User: An arginine juts from a helix at a site where most of the charges are negative. The site belongs to my target, a DUF6998 domain-containing protein from Atopobiaceae, and the binder is a nanobody.

Target: MYELTGRLEKMYPGRHFTPDGHLVGSIGEVFAAERYGISLFRADYETHDGKAPDGRLVQIKATQRRAIAISSEPDYLLVLSIDDRGQLAEVYNGPGRPAWQLVSGRKRPKTGQYQVSLARLRRLNEDVLPEERIPPVA

Starting nanobody: QVQLQESGGGLVQPGGSLRLSCAASGTDISSYTNGWYRQAPGKERELVASIFKYGGKRYAESVEGRFTISRDNVKNTLYLQMNSLKPEDTAMYYCRDSDLFSWGQGTQVTVSS

Modelled complex:
């Protein structure tokens, strides 16, 4: 991640590519495409970020923090954590409804964004059968 | 609240056919990913077939071409059509709603001459 921002800054002197929430999210989407074979959608006209090789629609969330935000129930949810060295780890790889149920009983936030802790998602991930996950590509 | 009830199992000769049903209540099966799993005595439970929300289907290699998963949204029922049955298909078959982490009670299929 940070090696890439450094390469981009060399290519476009005078521009800064400091990671922010949008860049972190985009890096997560690219990682997901590479690791899991997810075909990313080109525009934000879809609720989901891409489609897995088996046809499942996937929402991808990546964060360097301890929580992610969701605004609606995704069909399938892939959550990645990014550590301070830029290493990505799978937090949740499963259907979206169980994750949405963690927050859907709350009063709607003003932003429309419900916060879900990574700790809760890791526990929930234990209930997903291995056969139900989107597997990494070989 | 959510209940999945399998039926349609039984004893059948090799080469025969059975149709399993999974009647759902407390949920709308058209909105979620559903699947059939099976477990033979002394073996781990394994995926047989899944049908995704958008109609995509997935089958275990051992049943590809012989089994067909489908659902009837009006009857709120998941089906598994099993053709060309073999003795190795003998198992307890379970309905699973992966989106609700829910299981049915199972229905026994025995393929024996």
């Amino acid at each position: 991640m940070y090696e890439l921002t450094g390469r981009l800054e060399k290519m476009y002197p005078g521009r800064h590519f400091t990671p922010d929430g949008h860049l972190v999210g985009s890096i997560g989407e690219v990682f997901a495409a590479e690791r899991y074979g997810i075909s990313l959608f080109r525009a934000d006209y879809e609720t989901h970020d891409g489609k897995a090789p088996d046809g499942r629609l996937v929402q991808i969330k990546a964060t360097q923090r301890r929580a992610i935000a969701i605004s609606s129930e995704p069909d399938y949810l892939l959550v990645l954590s990014i550590d301070d060295r830029g290493q990505l780890a799978e937090v949740y790889n499963g259907p979206g409804r169980p994750a949405w149920q963690l927050v859907s009983g709350r009063k709607r936030p003003k932003t429309g964004q419900y916060q879900v802790s990574l700790a809760r998602l890791r526990r929930l991930n234990e209930d997903v059968l291995p056969e139900e996950r989107i597997p990494p590509v070989a | 609240q959510v209940q999945l009830q399998e039926s349609g199992g039984g004893l059948v000769q090799p080469g025969g056919s059975l149709r399993l049903s999974c009647a759902a209540s407390g949920t709308d099966i058209s909105s979620y990913t559903n699947g059939w799993y099976r477990q033979a005595p002394g073996k781990e439970r394994e995926l047989v077939a899944s049908i995704f929300k958008y109609g995509g289907k997935r089958y275990a290699e051992s049943v590809e071409g012989r089994f067909t998963i489908s659902r009837d949204n009006v009857k709120n029922t998941l089906y598994l059509q099993m053709n060309s049955l073999k003795p190795e298909d003998t198992a307890m078959y379970y309905c699973r709603d992966s989106d609700l982490f829910s299981w049915g009670q199972g229905t026994q299929v025995t393929v024996s001459s």

How do they meet?

Model: Every structure and binding outcome here is predicted rather than measured. Numbering is sequential along each chain, with no antibody scheme. That arginine is the target's Arg97, hydrogen-bonded to Tyr32 of CDR1. CDR2 lies against the target's Asp54, Arg56 and Asp75, while CDR3 and the framework cover its Pro98, Leu129 and nearby residues. Each mutant is built on the incumbent, the best design so far, and compared with it.

User: Does Phe52Leu/Arg58Phe/Asp99Glu leave binding intact?

Model: No, it is predicted to impair binding. Glu99 in CDR3 gains a salt bridge to the target's Arg97, but Tyr32 loses its hydrogen bond there. In CDR2, Leu52 keeps the old contacts, while Phe58 gives up a hydrogen bond to the backbone of the target's Glu131. The new charge pair apparently does not offset the losses.

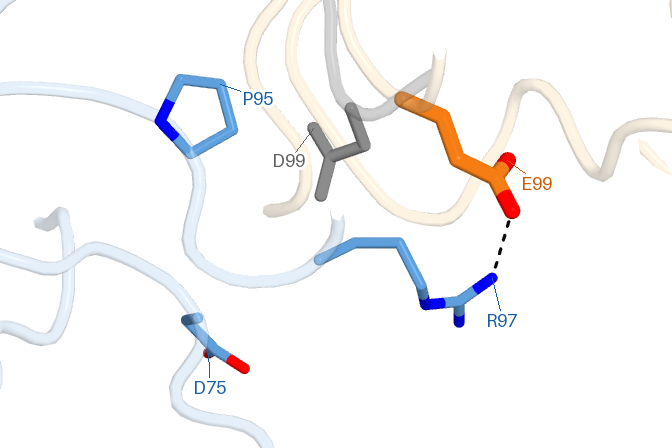
Asp99Glu near the target's Pro95 and Arg97, with the old side chain gray, the new one orange and target residues blue. Dashes in these pictures mark polar contacts in a single prediction; only those that persist from model to model count as bonds in the text.

User: Is binding impaired by Tyr32Ser/Phe52Val/Asp99His?

Model: Yes, in the prediction. His99 rests against the target's Arg97, but Ser32 no longer reaches that arginine, and Val52 loses the target's Asp54 and Arg56. The shorter side chains probably cannot span the gaps the rings fill.

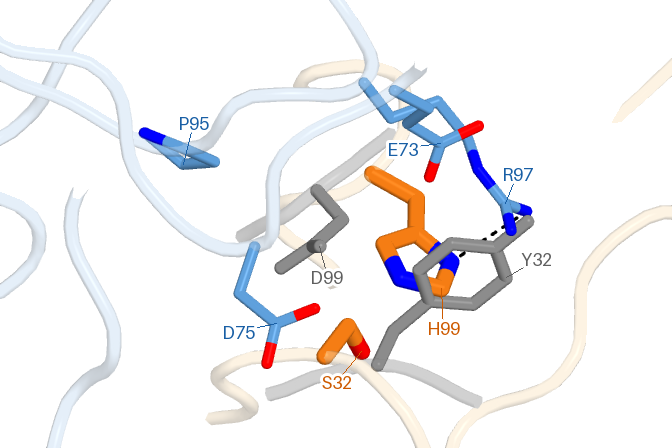
Asp99His and Tyr32Ser near the target's Asp75, Pro95 and Arg97.

User: True or false: Arg96Leu/Ser98Tyr would cost the binder some of its binding.

Model: True, the predicted loss is large, and no reliable complex emerges. In the incumbent's CDR3, Arg96 forms a salt bridge with the target's Glu132, and Ser98 sits against the same glutamate. Leucine cannot pair with the charge, and tyrosine may crowd it.

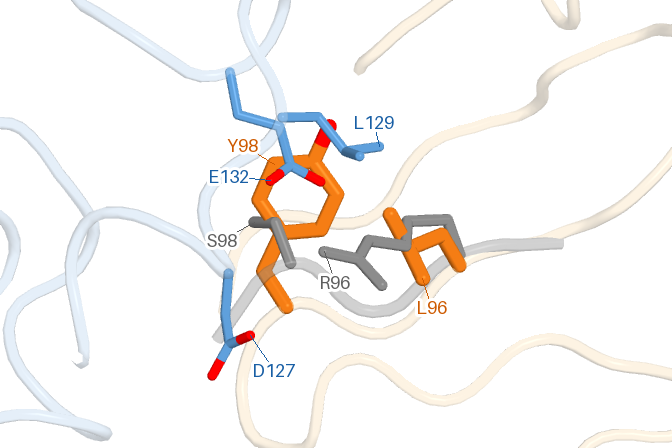
Ser98Tyr and Arg96Leu laid onto the earlier design's pose, by the target's Leu129 and Glu132.

User: After Tyr32Met/Tyr54Phe/Arg96Tyr, how well does it bind?

Model: Far less well, the prediction says, with no trustworthy placement. The mutations remove the groups that bond to the target's Arg97, Asp75 and Glu132, respectively, so no single one can be blamed.

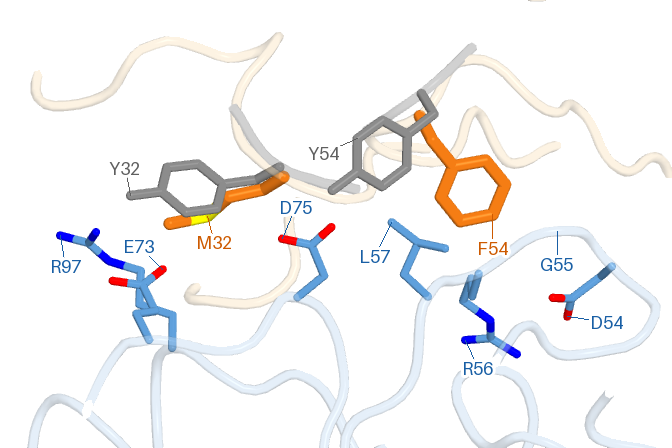
Tyr54Phe and Tyr32Met laid onto the earlier design's pose, near the target's Asp75 and Arg97.

User: Does Asp99Ala/Leu100Tyr leave binding intact?

Model: Yes, and predicted binding improves, making this the incumbent. In CDR3, Leu100 only grazes the target's Arg97 and Gln101, whereas Tyr100 lies against both and hydrogen-bonds to the arginine. Ala99 also touches Arg97, and the binder's Tyr32 finds new hydrogen bonds to the target's Glu73 and the backbone of Pro74. A ring suits arginine's flat charged group, and dropping a negative charge may suit this acidic site, though the two effects cannot be separated.

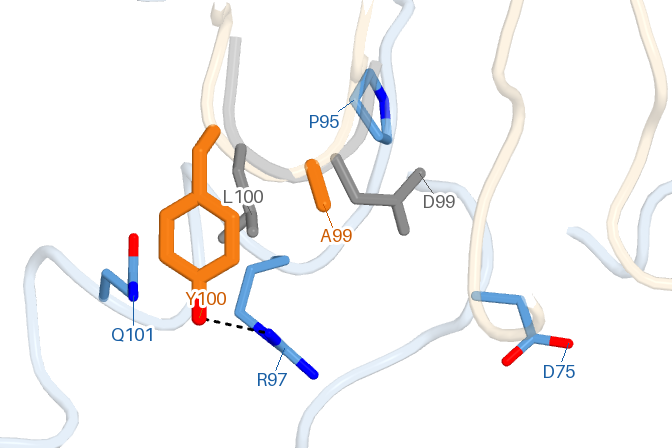
Asp99Ala and Leu100Tyr beside the target's Pro95, Arg97 and Gln101.

User: Is binding impaired by Phe52Leu/Ser98Arg/Tyr100Arg?

Model: Yes, severely in the prediction, which finds no dependable binding mode. Arg100 replaces the ring beside the target's Arg97 with a like charge, and Arg98 may be too long for the space by the target's Glu132. Both explanations are inferences from the incumbent.

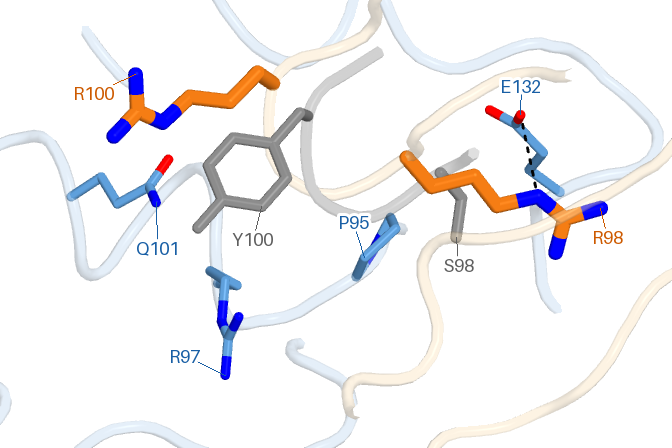
Ser98Arg and Tyr100Arg with the target's Arg97, Gln101 and Glu132.

User: True or false: Arg96Asp/Ser98Tyr/Tyr100Gln would cost it some binding.

Model: True, predicted binding falls sharply, leaving no credible complex. The incumbent's Arg96 pairs with the target's Glu132 and hydrogen-bonds to the backbone of Asp127. Aspartate would bring a negative charge to those acids, while position 98 gains bulk and position 100 loses its ring.

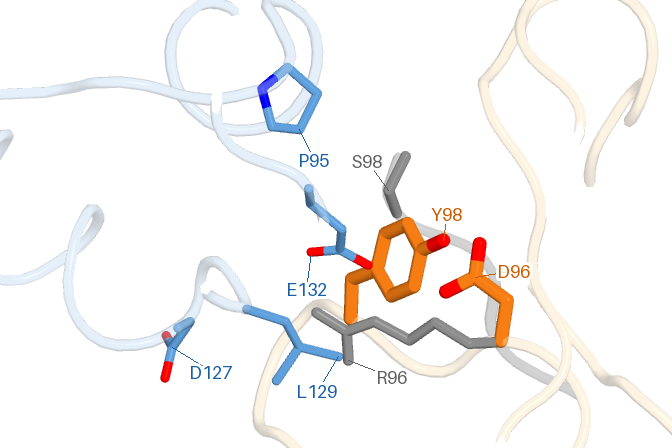
Ser98Tyr and Arg96Asp laid onto the earlier design's pose, near the target's Asp127, Leu129 and Glu132.

User: How well does it bind after Tyr54Asn/Phe101Pro?

Model: Probably far less well, and the model cannot place it with confidence. Phe101 in CDR3 covers a largely nonpolar target patch of Pro95, Pro98, Leu124, Asp127 and Val128. Proline would fill less of it and could bend the loop. Asn54 also removes a ring that rests on the target's Leu57.

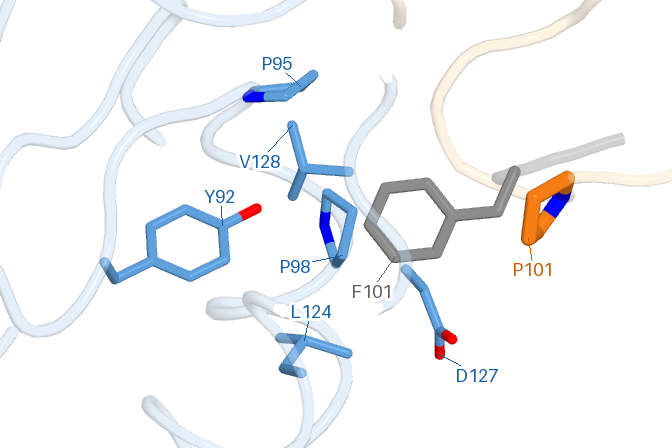
Phe101Pro at the target's Pro98, Leu124 and Val128.

User: Does Phe52Tyr/Arg96Lys/Tyr100Glu leave binding intact?

Model: No, the predicted damage is heavy, and the pose is uncertain. Lys96 keeps the charge but may not match arginine's hold on both Asp127 and Glu132 of the target. Glu100 could in principle pair with the target's Arg97 but has no ring, and Tyr52 adds a hydroxyl near the target's Asp54. Any of these could contribute.

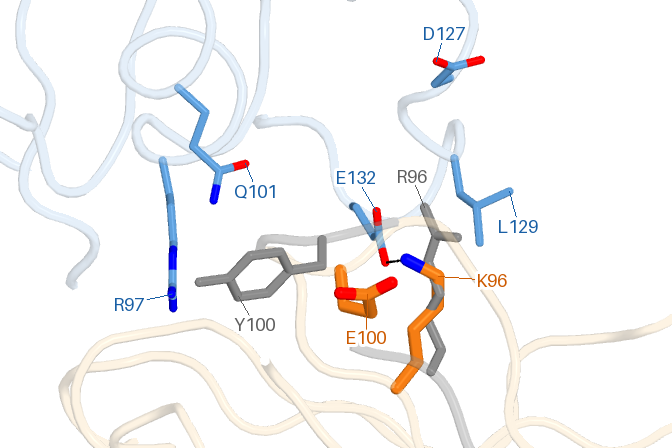
Arg96Lys and Tyr100Glu near the target's Arg97, Asp127 and Glu132.

User: Is binding impaired by Arg58Ser/Ala99Pro/Tyr100Asn?

Model: Yes, it is predicted to weaken. Pro99 still touches the target's Arg97, but Asn100 only brushes Arg97 and Gln101, and Ser58 loses the bond to the target's Glu131 backbone. The binder's Tyr32 and Tyr54 also shed hydrogen bonds, suggesting a looser fit beyond the mutated positions.

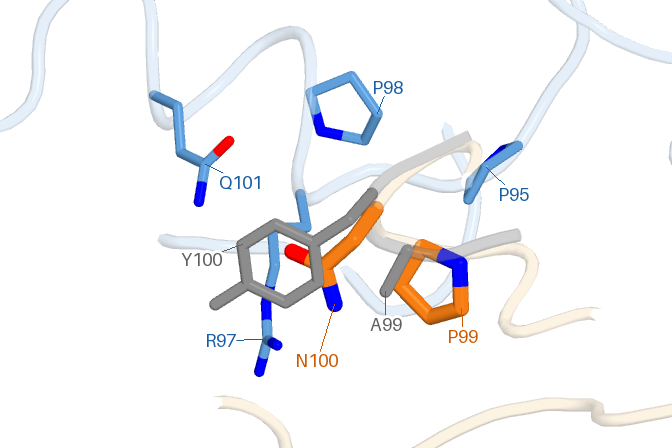
Ala99Pro and Tyr100Asn by the target's Arg97, Pro98 and Gln101.

User: True or false: Tyr32Leu/Lys53Ser/Arg58Gly would cost it some binding.

Model: True, as modelled. Leu32 gives up tyrosine's hydrogen bonds and hardly reaches the target's Arg97. In CDR2, Ser53 loses the salt bridge to the target's Asp75, and Gly58 makes no lasting contact. The acidic Glu73 and Asp75 lose polar partners, a plausible cause.

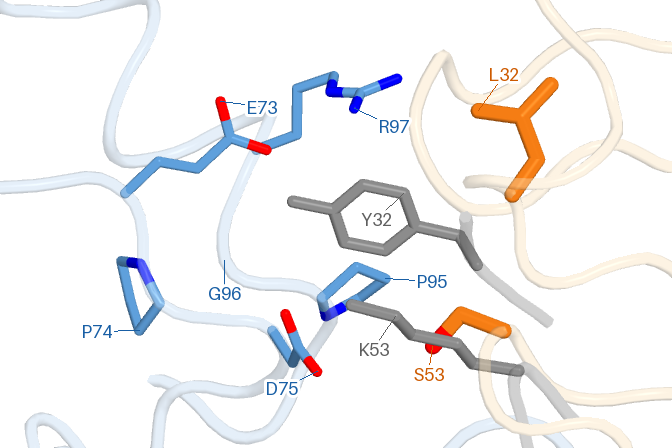
Tyr32Leu and Lys53Ser facing the target's Glu73, Asp75 and Arg97.

User: After Tyr54Glu/Tyr100Leu, how well does it bind?

Model: Probably less well than before. Glu54 replaces a hydrogen bond to the target's Asp75 with a nearby like charge, which should repel. Leu100 still touches the target's Arg97 but loses the hydrogen bond and the contact with Gln101.

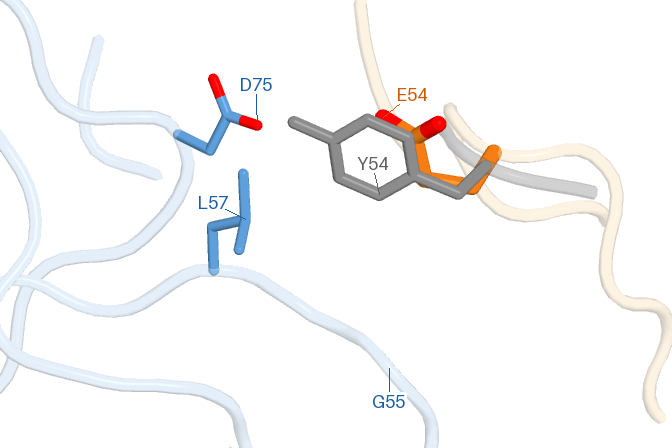
Tyr54Glu near the target's Gly55, Leu57 and Asp75.

User: Does Tyr54Gly/Ala99Ser/Phe101Trp leave binding intact?

Model: No, predicted binding declines. Gly54 loses the target's Leu57 and Asp75, while Ser99 stays against Arg97. Trp101 keeps most of the patch and adds a hydrogen bond to the target's Glu132, but both it and Tyr32 lose touch with Pro95. The emptied position 54 or the larger ring could be responsible.

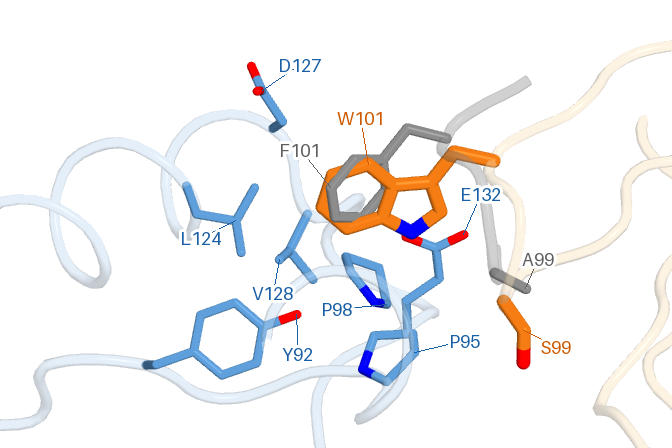
Phe101Trp and Ala99Ser among the target's Pro95, Pro98, Val128 and Glu132.

User: Is binding impaired by Thr33Val/Arg58Ala/Phe101Trp?

Model: Yes, badly in the prediction, with no convincing pose. Ala58 cannot make arginine's bond to the target's Glu131, and Val33 removes a CDR1 hydroxyl, though Thr33 scarcely touches the target's Arg56. Tryptophan fits well enough to give a pose in the previous mutant, so the contacts do not explain a drop this large.

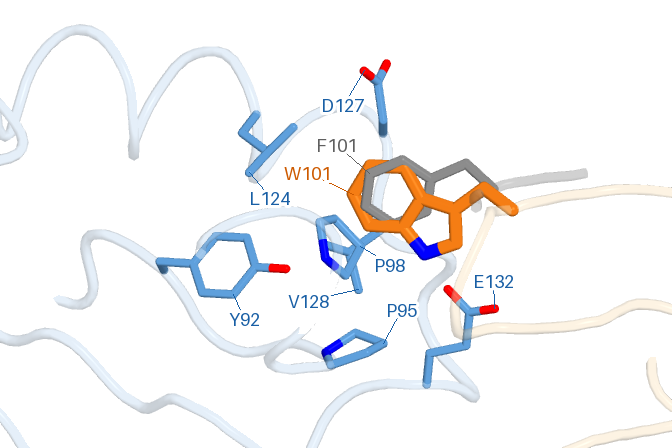
Phe101Trp by the target's Pro98, Leu124 and Val128.

User: True or false: Tyr54Phe/Arg58Lys/Phe101Leu would cost it some binding.

Model: False; it is predicted to gain binding and becomes the incumbent. Leu101 keeps the target's Pro98, Leu124, Asp127 and Val128, so an aliphatic side chain can serve there. Phe54 loses the hydrogen bond to the target's Asp75, while Tyr32 gains one to that residue's backbone. Lys58 loses the Glu131 bond but no longer sits near the target's Arg56. Less repulsion might help, yet smaller residues at 58 remove it too and appear only in weaker mutants. With Tyr100 also losing its hydrogen bond, the contacts leave the gain largely unexplained.

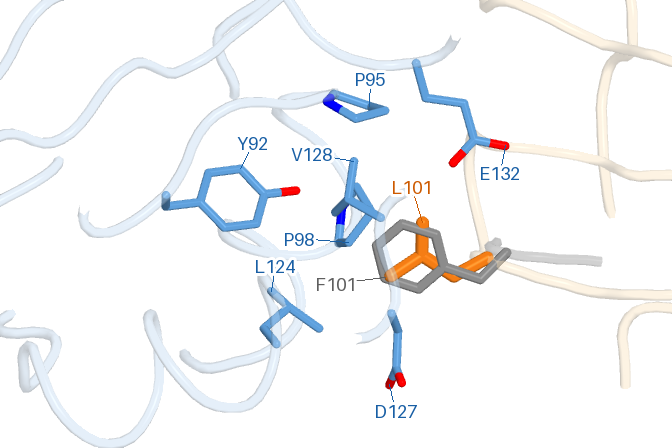
Phe101Leu against the target's Pro98, Leu124, Asp127 and Val128.

User: How well does it bind after Asp28Thr/Gly56Asn/Lys57Thr?

Model: Probably about as well as before, so the incumbent stays. None of these CDR1 and CDR2 positions makes lasting contact with the target before or after, which likely explains the tolerance.

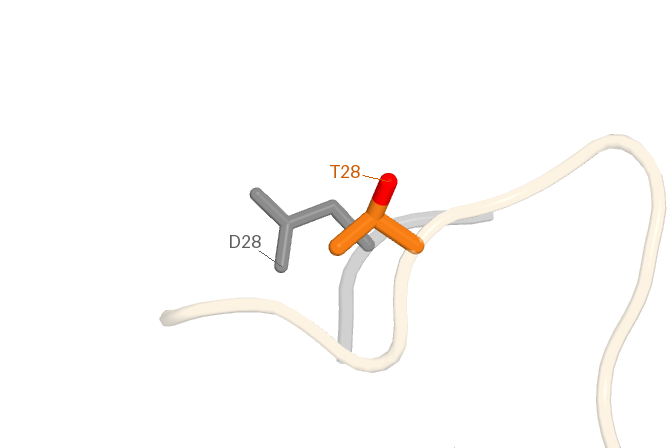
Asp28Thr, with no target residue close enough to be drawn.

User: Does Asp28Thr/Asn34Lys/Leu101Phe leave binding intact?

Model: Yes, and it improves predicted binding, so this mutant takes over. The restored Phe101 touches the target's Pro98, Asp127 and Val128, though not Leu124. The binder's Phe52 regains the target's Asp54 and Phe54 settles against Arg56, but Lys58 moves near that arginine and Tyr32 loses backbone bonds. Thr28 and Lys34 in CDR1 make no steady contact. They do make the binder more positive, which may suit the acidic site, but no mutation can take sole credit.

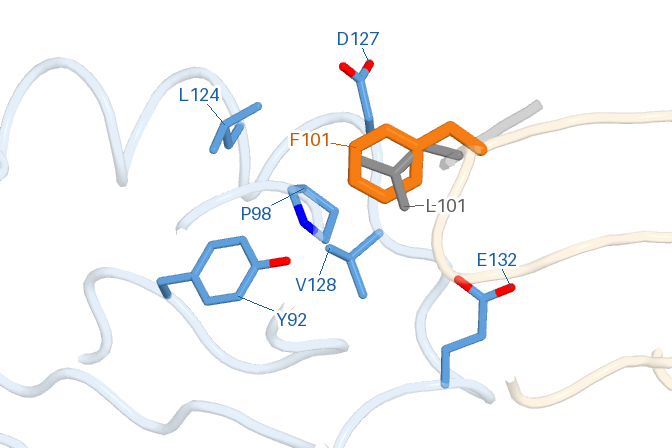
Leu101Phe near the target's Pro98, Asp127 and Val128.

User: Which design comes out best?

Model: That last one, which is predicted to bind far better than the start, with a confidently modelled interface. It carries Asp28Thr/Asn34Lys/Tyr54Phe/Arg58Lys/Asp99Ala/Leu100Tyr.

Final nanobody: QVQLQESGGGLVQPGGSLRLSCAASGTTISSYTKGWYRQAPGKERELVASIFKFGGKKYAESVEGRFTISRDNVKNTLYLQMNSLKPEDTAMYYCRDSAYFSWGQGTQVTVSS

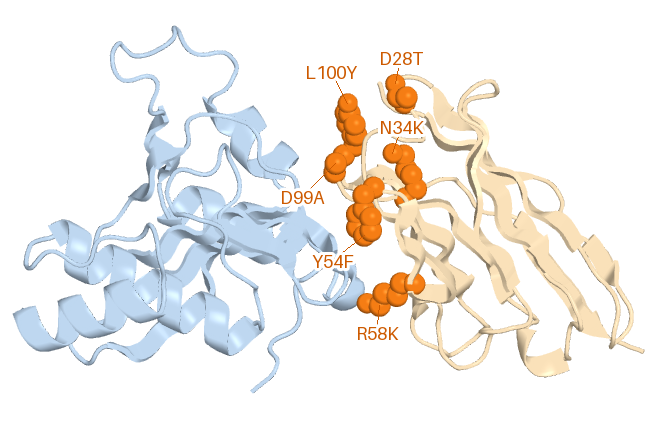
The whole final complex, target pale blue and binder pale orange, with side chains that differ from the start as orange spheres.

User: What does this target want from a binder?

Model: The predictions favor Tyr32, Ala99 and Tyr100 around the target's Arg97, with Tyr32 also bonding to Glu73. For the target's acids, they favor Lys53 opposite Asp75, and Arg96 with a small Ser98 opposite Glu132. Position 101 does best with phenylalanine or leucine over the target's Pro98 and Val128. Rings at 52 and 54 cover the target's stretch from Asp54 to Arg56, with no need for a hydroxyl at 54, and position 58 fares best as lysine or arginine. The framework's Tyr37, Leu47 and Trp103 cover the target's Leu129 and Glu131, though their replacement is untested.

The predictions argue against replacing Arg96, enlarging Ser98, removing the rings at 32, 52, 54 or 100, putting proline or tryptophan at 101, and setting an acid beside the target's Asp75. Because every mutant combines mutations, these preferences are inferred from patterns rather than isolated effects.